Designing a nanobody against bacterial HypA

The target, hydrogenase maturation factor HypA: MSLAMNIVELVSAKAQDAGGQRVTSVELEAGTLSGVMVEALVFCFEAAARNTLAEGARLEVREVEGCGRCQGCGHSFALDSLLAQCPQCGGYGVETLQGRELKVVSLTVDE

The starting nanobody: EVQLVESGGGLVQPGGSLTLSCAASGSTSSFYSMAWYRQAPGKKRELVAGIDRDGFIVYMDSVKGRFTISRDNAKNSVYLQMNSLRAEDTAVYYCAAGERGISSSFEDYWGQGTLVTVSS

Computed backbone of the complex, before any changes:
Amino acid sequence: MSLAMNIVELVSAKAQDAGGQRVTSVELEAGTLSGVMVEALVFCFEAAARNTLAEGARLEVREVEGCGRCQGCGHSFALDSLLAQCPQCGGYGVETLQGRELKVVSLTVDE
Amino acid sequence: EVQLVESGGGLVQPGGSLTLSCAASGSTSSFYSMAWYRQAPGKKRELVAGIDRDGFIVYMDSVKGRFTISRDNAKNSVYLQMNSLRAEDTAVYYCAAGERGISSSFEDYWGQGTLVTVSS
């Protein structure tokens, strides 16, 4: 609920600044390593958006697949956890290249 | 003095594509907001899309999925990729820039406009 409320607050403020039009959709970028349960967030967003400029808006979540690079051998591979072992060399020094994103990237307003 | 110069307008068939560009001169720093507005004959000027310095984007609903706004902060430039153009997209397109959020009330600088005509 608190993440959903923060999103609604942000987009309502942005819509107010843009002229006070209703928000029709919100695009959220969420990495697979962010810990966000997307279906729960979408449900909570609908409830949190009631009686705001974002009421009835669709929350569209764009998933960013986790990716890491072994600091020992340079091999890049998909990550599904922050505690990863390099599949090529077996090392544990893995740099996360992406997958931790959690940000609102755009909104769409009614005319 | 700050000047915004649009380019890329023209005549295109329905379903076609155009890219609008806008470059700012006379400023040594990037603007907080840059945006595209349009005005069709007999209508109010309306926001098409805006982008702030951090990359946050606002679209009007009728162009979402067809138009893409982007900016290059180092060049003080903003772009509008327009795909799947329709006759109702015919308008003069204006580049705007400001030191505050995306809003026609707060845009400090406006370009001269570039005409986009979508006609068979």

The site on HypA combines a strand, V104 to V109, with a helix bearing K14, D17 and A18. The nanobody's CDR2 runs along the strand, pairing with it through the backbones of I57 and Y59, while CDR3 reaches toward the helix. Residues are numbered sequentially along each chain, without an antibody numbering scheme. All structures and binding effects here are computed, and none has been tested in the lab.

Each mutant is made from the best design so far, called the template, and compared with it.

1. I57→L/V58→A: good idea or bad idea for predicted binding? Bad idea; it drops sharply. In the template, I57 rests against HypA's S106, and V58 against its L107 and V109. The mutant cannot be placed reliably on the target. Alanine may be too small to cover that hydrophobic patch, but either swap could be responsible.

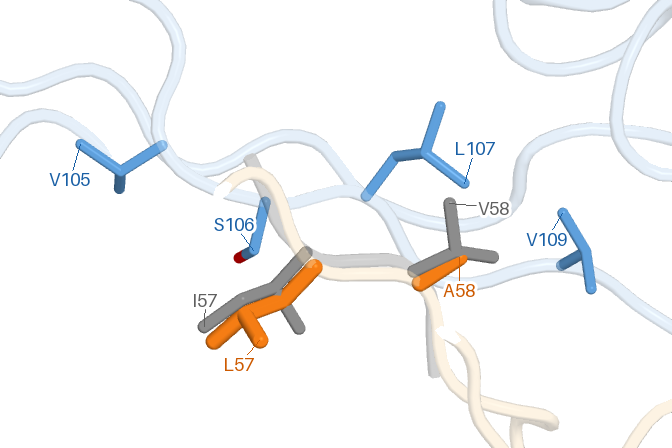
I57→L/V58→A beside HypA's V105, S106, L107 and V109, with old side chains in gray, new ones in orange and target residues in blue. These views use one predicted model apiece and draw its polar contacts as dashes; the discussion ignores those that don't recur across predictions.

2. Suppose someone swaps in I57→F/S103→N. Is that an upgrade? No, a predicted downgrade. F57 keeps the backbone hydrogen bonds to HypA's V105 and L107 and still leans on its S106. N103 keeps serine's bond to the backbone of target D17 and adds packing against D17 and A18. These contacts do not explain the loss.

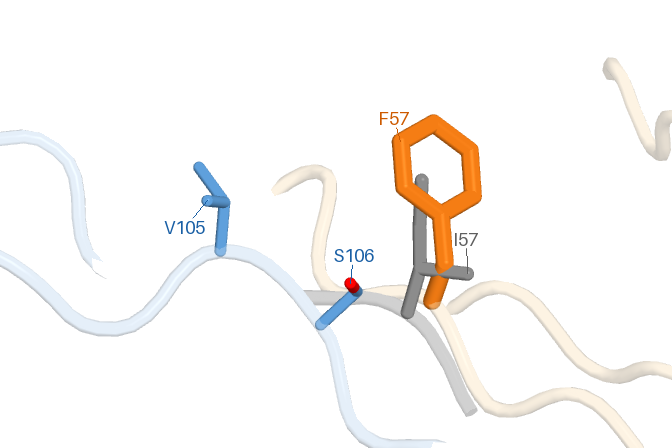
I57→F beside HypA's V105 and S106.

3. Is F56→E/V58→E predicted to be affinity-enhancing, affinity-reducing or neutral? Strongly affinity-reducing. The template's F56 lies across HypA's K14 and V104 to L107, with V58 covering the adjoining patch, and the mutant finds no convincing binding position. Burying two carboxylates against a largely nonpolar surface is probably costly, even with a lysine nearby.

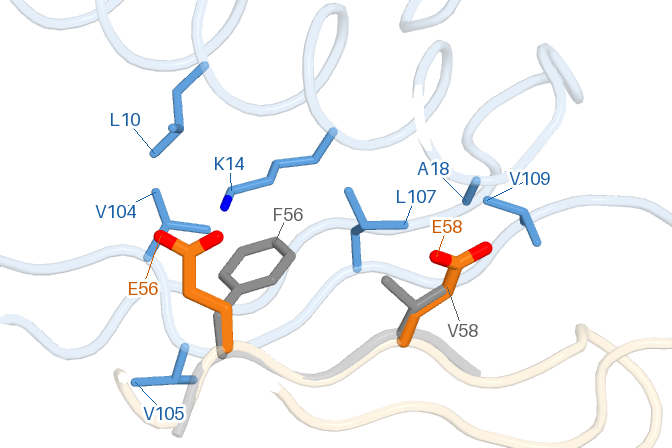
F56→E/V58→E laid onto the template's pose, near HypA's K14, V104, L107 and V109.

4. What does D52→E/F106→Y do to predicted affinity? Raises it. E52 forms a salt bridge with HypA's K14, as D52 does, and the nanobody's residue 106 makes no lasting contact before or after. The longer glutamate may reach the lysine more comfortably, though the contacts cannot assign the credit. This mutant becomes the template.

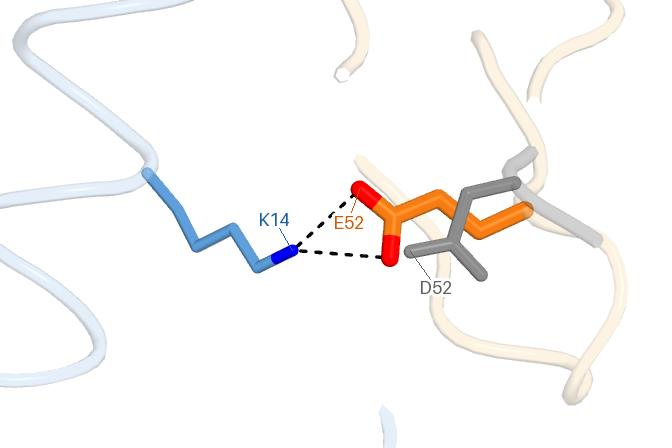
D52→E beside HypA's K14.

5. I57→F/S103→N on this new template: good idea or bad idea? Bad idea; modeled binding drops. F57 adds packing on HypA's V105, and N103 bonds to the backbone of target D17, which serine now only grazes. Meanwhile the nanobody's F56 loses touch with target V104, so a ring at 57 may disturb its neighbor.

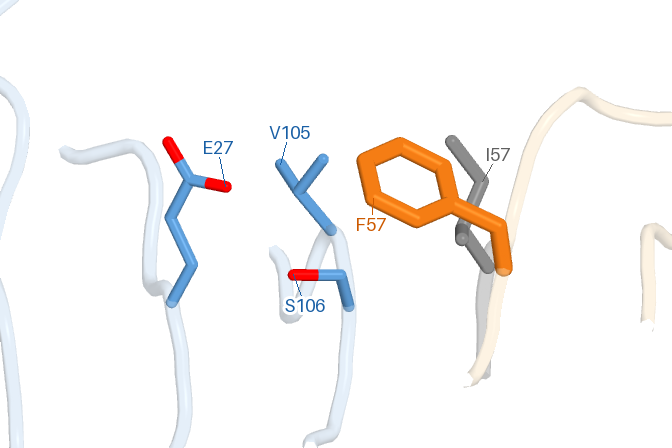
I57→F with HypA's E27, V105 and S106.

6. Would swapping in F56→Q/S104→Y be an upgrade? No, a large predicted downgrade. In the template, F56 spans HypA's helix and strand, and S104 hydrogen-bonds to the backbone of target A18. No dependable complex emerges for the mutant. Glutamine is probably a poor substitute for a broad nonpolar ring, and tyrosine may crowd the end of the helix.

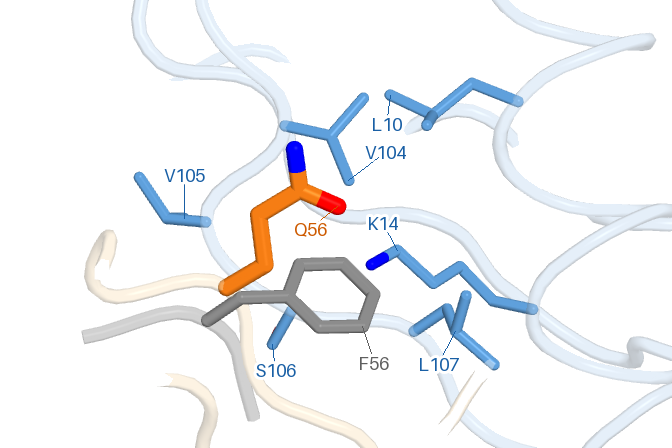
F56→Q among HypA's L10, K14 and V104 to L107.

7. Does F56→A/V58→W count as enhancing, reducing or neutral for computed affinity? Reducing, by a wide margin. F56 and V58 both sit against HypA's L107 in the template, whereas the mutant's placement is uncertain. Alanine likely leaves a gap that extra bulk two residues along cannot fill.

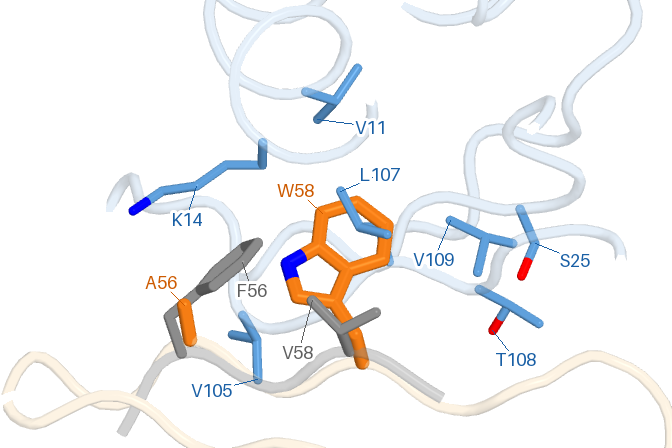
F56→A/V58→W laid onto the template's pose, near HypA's V11, K14, L107 and V109.

8. What does I57→Q/I102→K/S103→I do to expected affinity? Leaves it about the same. Q57 preserves the strand pairing and the contact with HypA's S106. K102 turns a glancing contact into a salt bridge with target D17, while I103, like serine, only brushes the helix. An exposed salt bridge may gain little over contact with water, or the swaps may offset one another. The template stays.

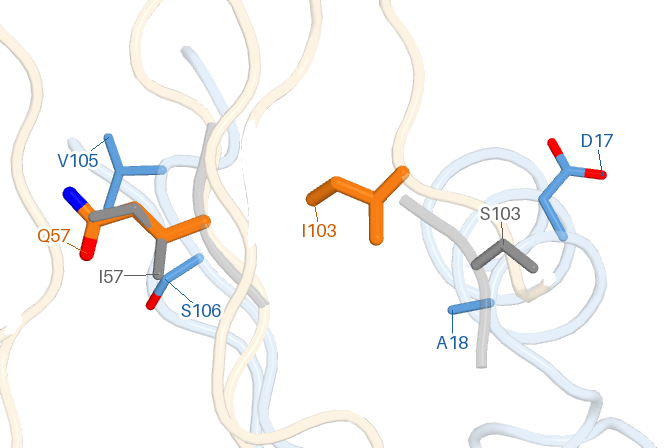
I57→Q/S103→I with HypA's D17, A18, V105 and S106.

9. E52→T/V58→L/S104→G: good or bad for predicted binding? Bad; it falls steeply. In the template these positions hold HypA's K14, its L107 and V109, and its A18, respectively. The mutant has no trustworthy fit. Threonine cannot form the salt bridge to K14, which is a plausible cause, although the other swaps may contribute.

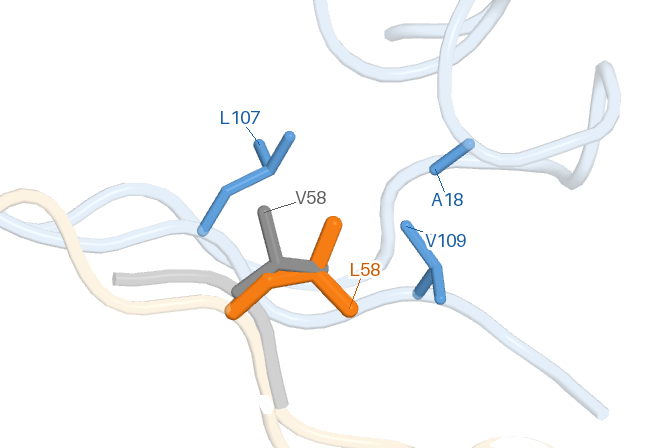
V58→L beside HypA's A18, L107 and V109.

10. Suppose G55→V/F56→L goes in. Is that an upgrade? No, a downgrade in the model. V55, like glycine, hardly reaches the target. L56 retains most of the ring's contacts but loses HypA's V104, and the nanobody's I57 comes away from target S106. Leucine seems to supply suitable chemistry with too little surface.

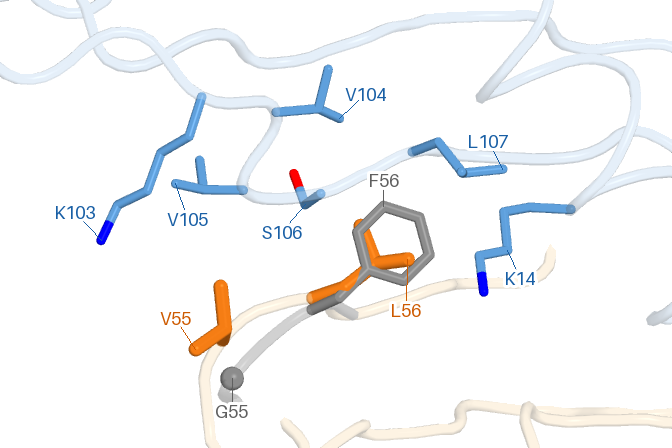
G55→V/F56→L against HypA's K14 and K103 to L107.

11. How does Y59→V/S103→L classify: enhancing, reducing or neutral? It is predicted to reduce affinity. V59 keeps the backbone bonds to HypA's L107 and V109 and adds contact with its T108, while L103 engages target A15 and A18 more closely than serine does. However, the nanobody's F56 loses target V104 and its V58 loses target L107. Looser CDR2 packing may outweigh the additions.

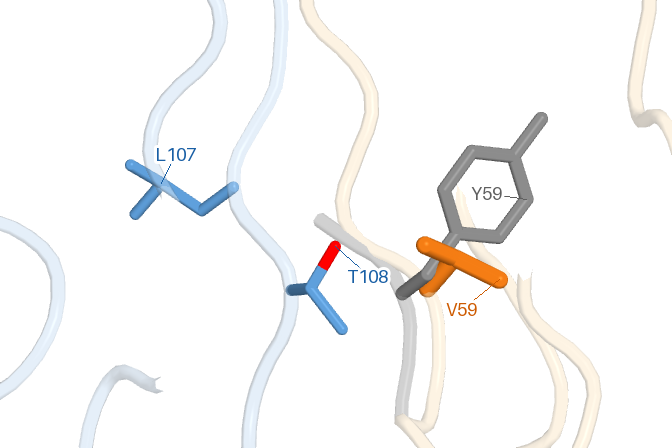
Y59→V beside HypA's L107 and T108.

12. What happens to modeled affinity with F56→H/Y59→I/S103→L? It falls a long way. The template packs F56 on the target strand and pairs Y59 with it, but the mutant's position is too uncertain to read contacts from. Histidine is aromatic, yet smaller and more polar than phenylalanine, so it may suit this surface poorly.

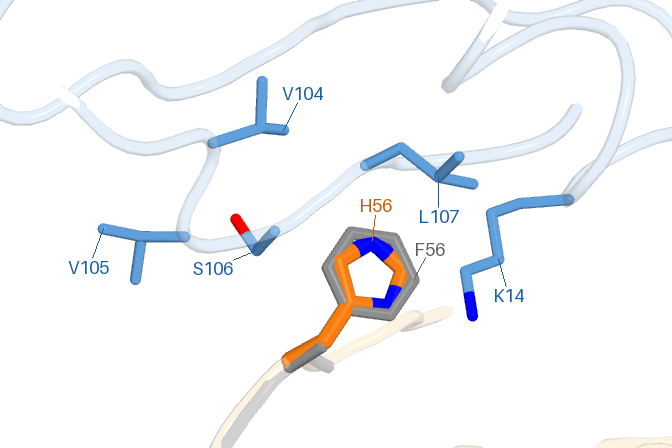
F56→H laid onto the template's pose, with HypA's K14 and V104 to L107.

13. F56→V/S104→F: good idea or bad idea? Bad idea; predicted binding drops heavily. V56 touches only HypA's K14, giving up all of the ring's packing on the strand. F104 loses serine's hydrogen bonding to target A18 and merely skims D17. Both loops lose contact, so both swaps may matter.

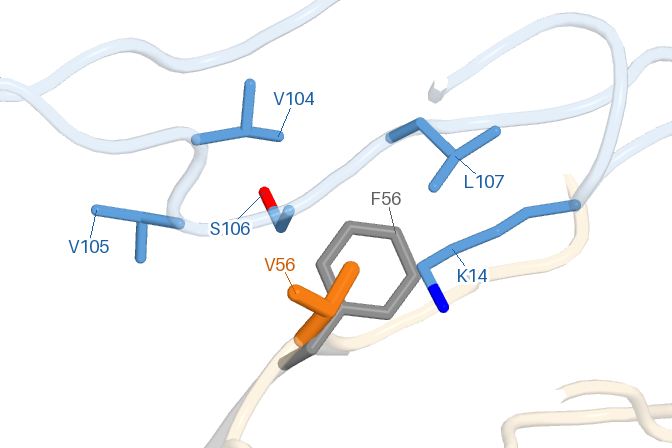
F56→V with HypA's K14 and V104 to L107.

14. If F56→E/I57→F is swapped in, is that an upgrade? No, a major predicted downgrade. The template's F56 and I57 lie along HypA's strand, where the mutant no longer settles convincingly. F57 still pairs with that strand in mutants 2 and 5, which makes the charge at 56 the likelier cause.

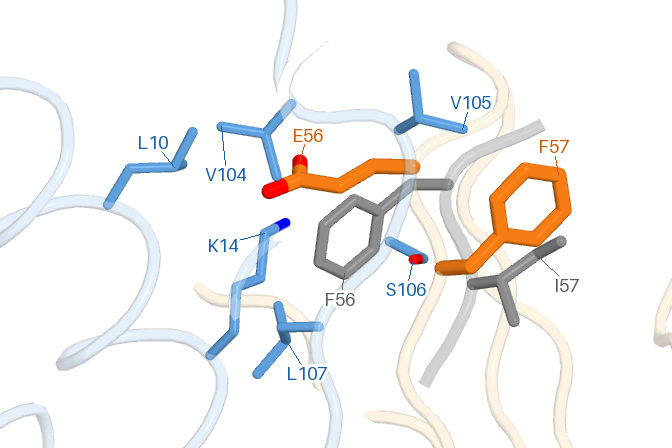
F56→E/I57→F near HypA's L10, K14 and V104 to L107.

15. Is I57→T/S103→G enhancing, reducing or neutral for predicted affinity? Enhancing. T57 keeps the backbone pairing and hydrogen-bonds to HypA's S106, where isoleucine only packs. Threonine shares isoleucine's strand-favoring branched shape and adds a hydroxyl, which plausibly suits a serine partner. G103 stays at the fringe of the helix, but the nanobody's Y106 now packs against and bonds to target D17. Either swap could drive the gain, and both enter the template.

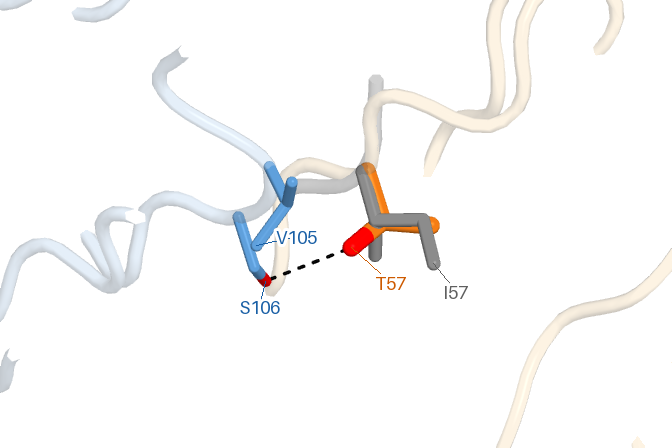
I57→T beside HypA's V105 and S106.

16. What does Y32→N/V58→L/I102→L do to computed affinity? Leaves it largely alone. N32 gives up a faint contact with HypA's K14, L58 covers target L107 and V109 as valine does, and residue 102 remains marginal. Leucine is thus tolerated at 58 here, suggesting that mutant 9 suffers mainly from its other swaps. The template is unchanged.

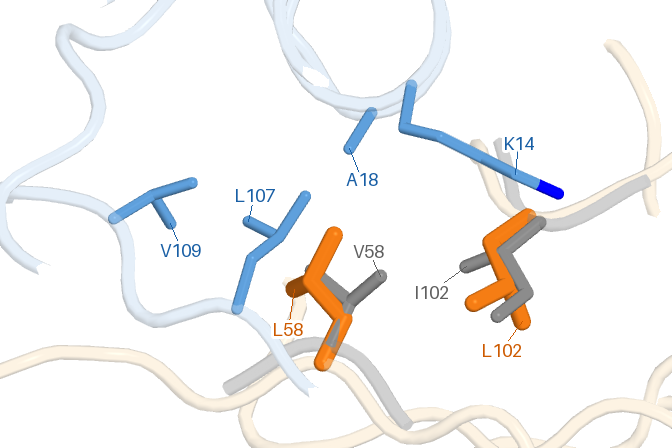
V58→L/I102→L with HypA's K14, A18, L107 and V109.

17. Y59→N/S104→G: good idea or bad idea? Neither, really; predicted binding holds steady. N59 makes the same backbone bonds to HypA's L107 and V109 as tyrosine, and the nanobody's residue 104 has no persistent contact in either design. T57 loses its hydrogen bond to target S106 without evident net cost, a reason not to overrate that bond. Neither swap is kept.

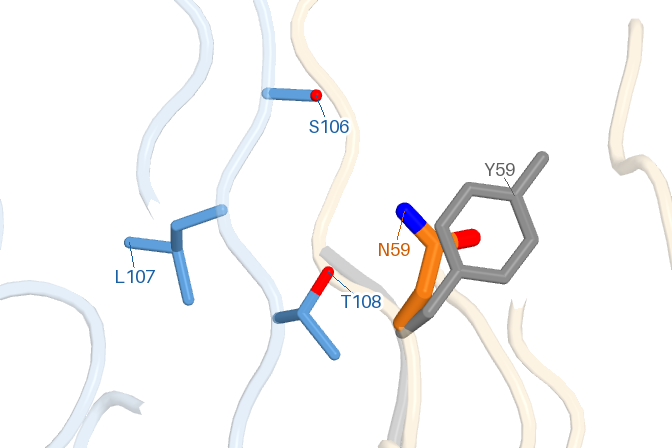
Y59→N beside HypA's S106, L107 and T108.

18. Suppose someone swaps in I102→L/G103→A/E107→L. Is that an upgrade? Yes, a predicted upgrade. Positions 102 and 103 go from grazing the helix to bonding with the backbone of HypA's D17 and packing on its A18. The nanobody's Y32 gains a hydrogen bond to target K14, though V58 slips off target L107. Nanobody residue 107 makes no steady contact either way. L102 does not engage like this in mutant 16, so alanine's stiffer backbone or the lost charge at 107 may help seat the loop. All three swaps join the template.

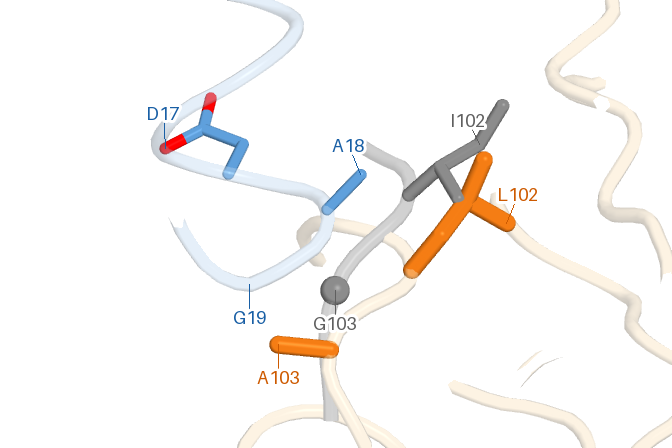
I102→L/G103→A beside HypA's D17, A18 and G19.

19. Is T57→L/V58→N/Y59→F expected to enhance affinity, reduce it or be neutral? To reduce it greatly. The backbone pairing survives, but L57 trades hydrogen bonding with HypA's S106 for simple packing. N58 touches target L107 in place of valine's A18 and V109. A nonpolar group now faces the serine and a polar one faces the hydrophobic patch, probably a mismatch at both.

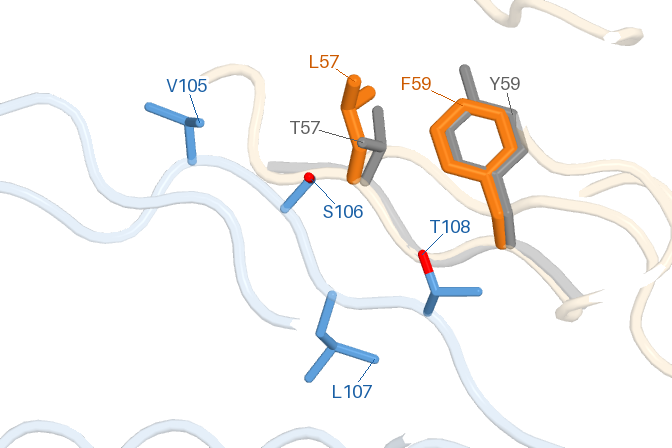
T57→L/Y59→F along HypA's V105 to T108.

The best design is mutant 18, which carries D52→E/I57→T/I102→L/S103→A/F106→Y/E107→L and is predicted to bind far better than the starting nanobody, with a confidently modeled interface.

Its sequence: EVQLVESGGGLVQPGGSLTLSCAASGSTSSFYSMAWYRQAPGKKRELVAGIERDGFTVYMDSVKGRFTISRDNAKNSVYLQMNSLRAEDTAVYYCAAGERGLASSYLDYWGQGTLVTVSS

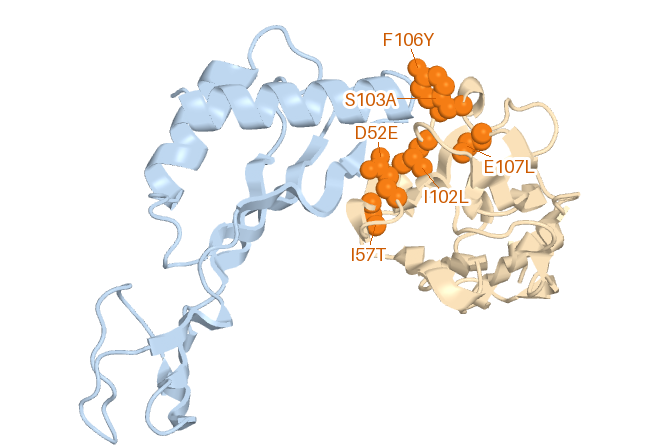
The final complex, with HypA in pale blue, the nanobody in pale orange and side chains that differ from the start as orange spheres.

Against HypA, the predictions favor a CDR2 that pairs with the target strand through the backbones of 57 and 59 and covers the nonpolar surface beside it. That means phenylalanine at 56 and a medium-sized aliphatic residue, valine or leucine, at 58. Threonine is favored at 57, opposite target S106, and glutamine appears tolerated. Position 59 accepts asparagine as well as tyrosine, although the mutants with valine, isoleucine or phenylalanine there fare worse.

At the helix, the predictions favor an acidic residue at 52, glutamate in the best design, to meet target K14 alongside the nanobody's Y32. They also favor a CDR3 lying close to target D17 and A18, here through L102, A103 and Y106. Framework residues M60, D61 and K64 hold the far end of the site, around target T108 to E111, and go untested.

Because every mutant combines swaps, these preferences are inferences. The clearest thing to avoid is replacing F56, since every mutant that does so loses predicted affinity. The models also disfavor designs with a tiny, very bulky, polar or charged residue at 58, or with leucine or phenylalanine at 57.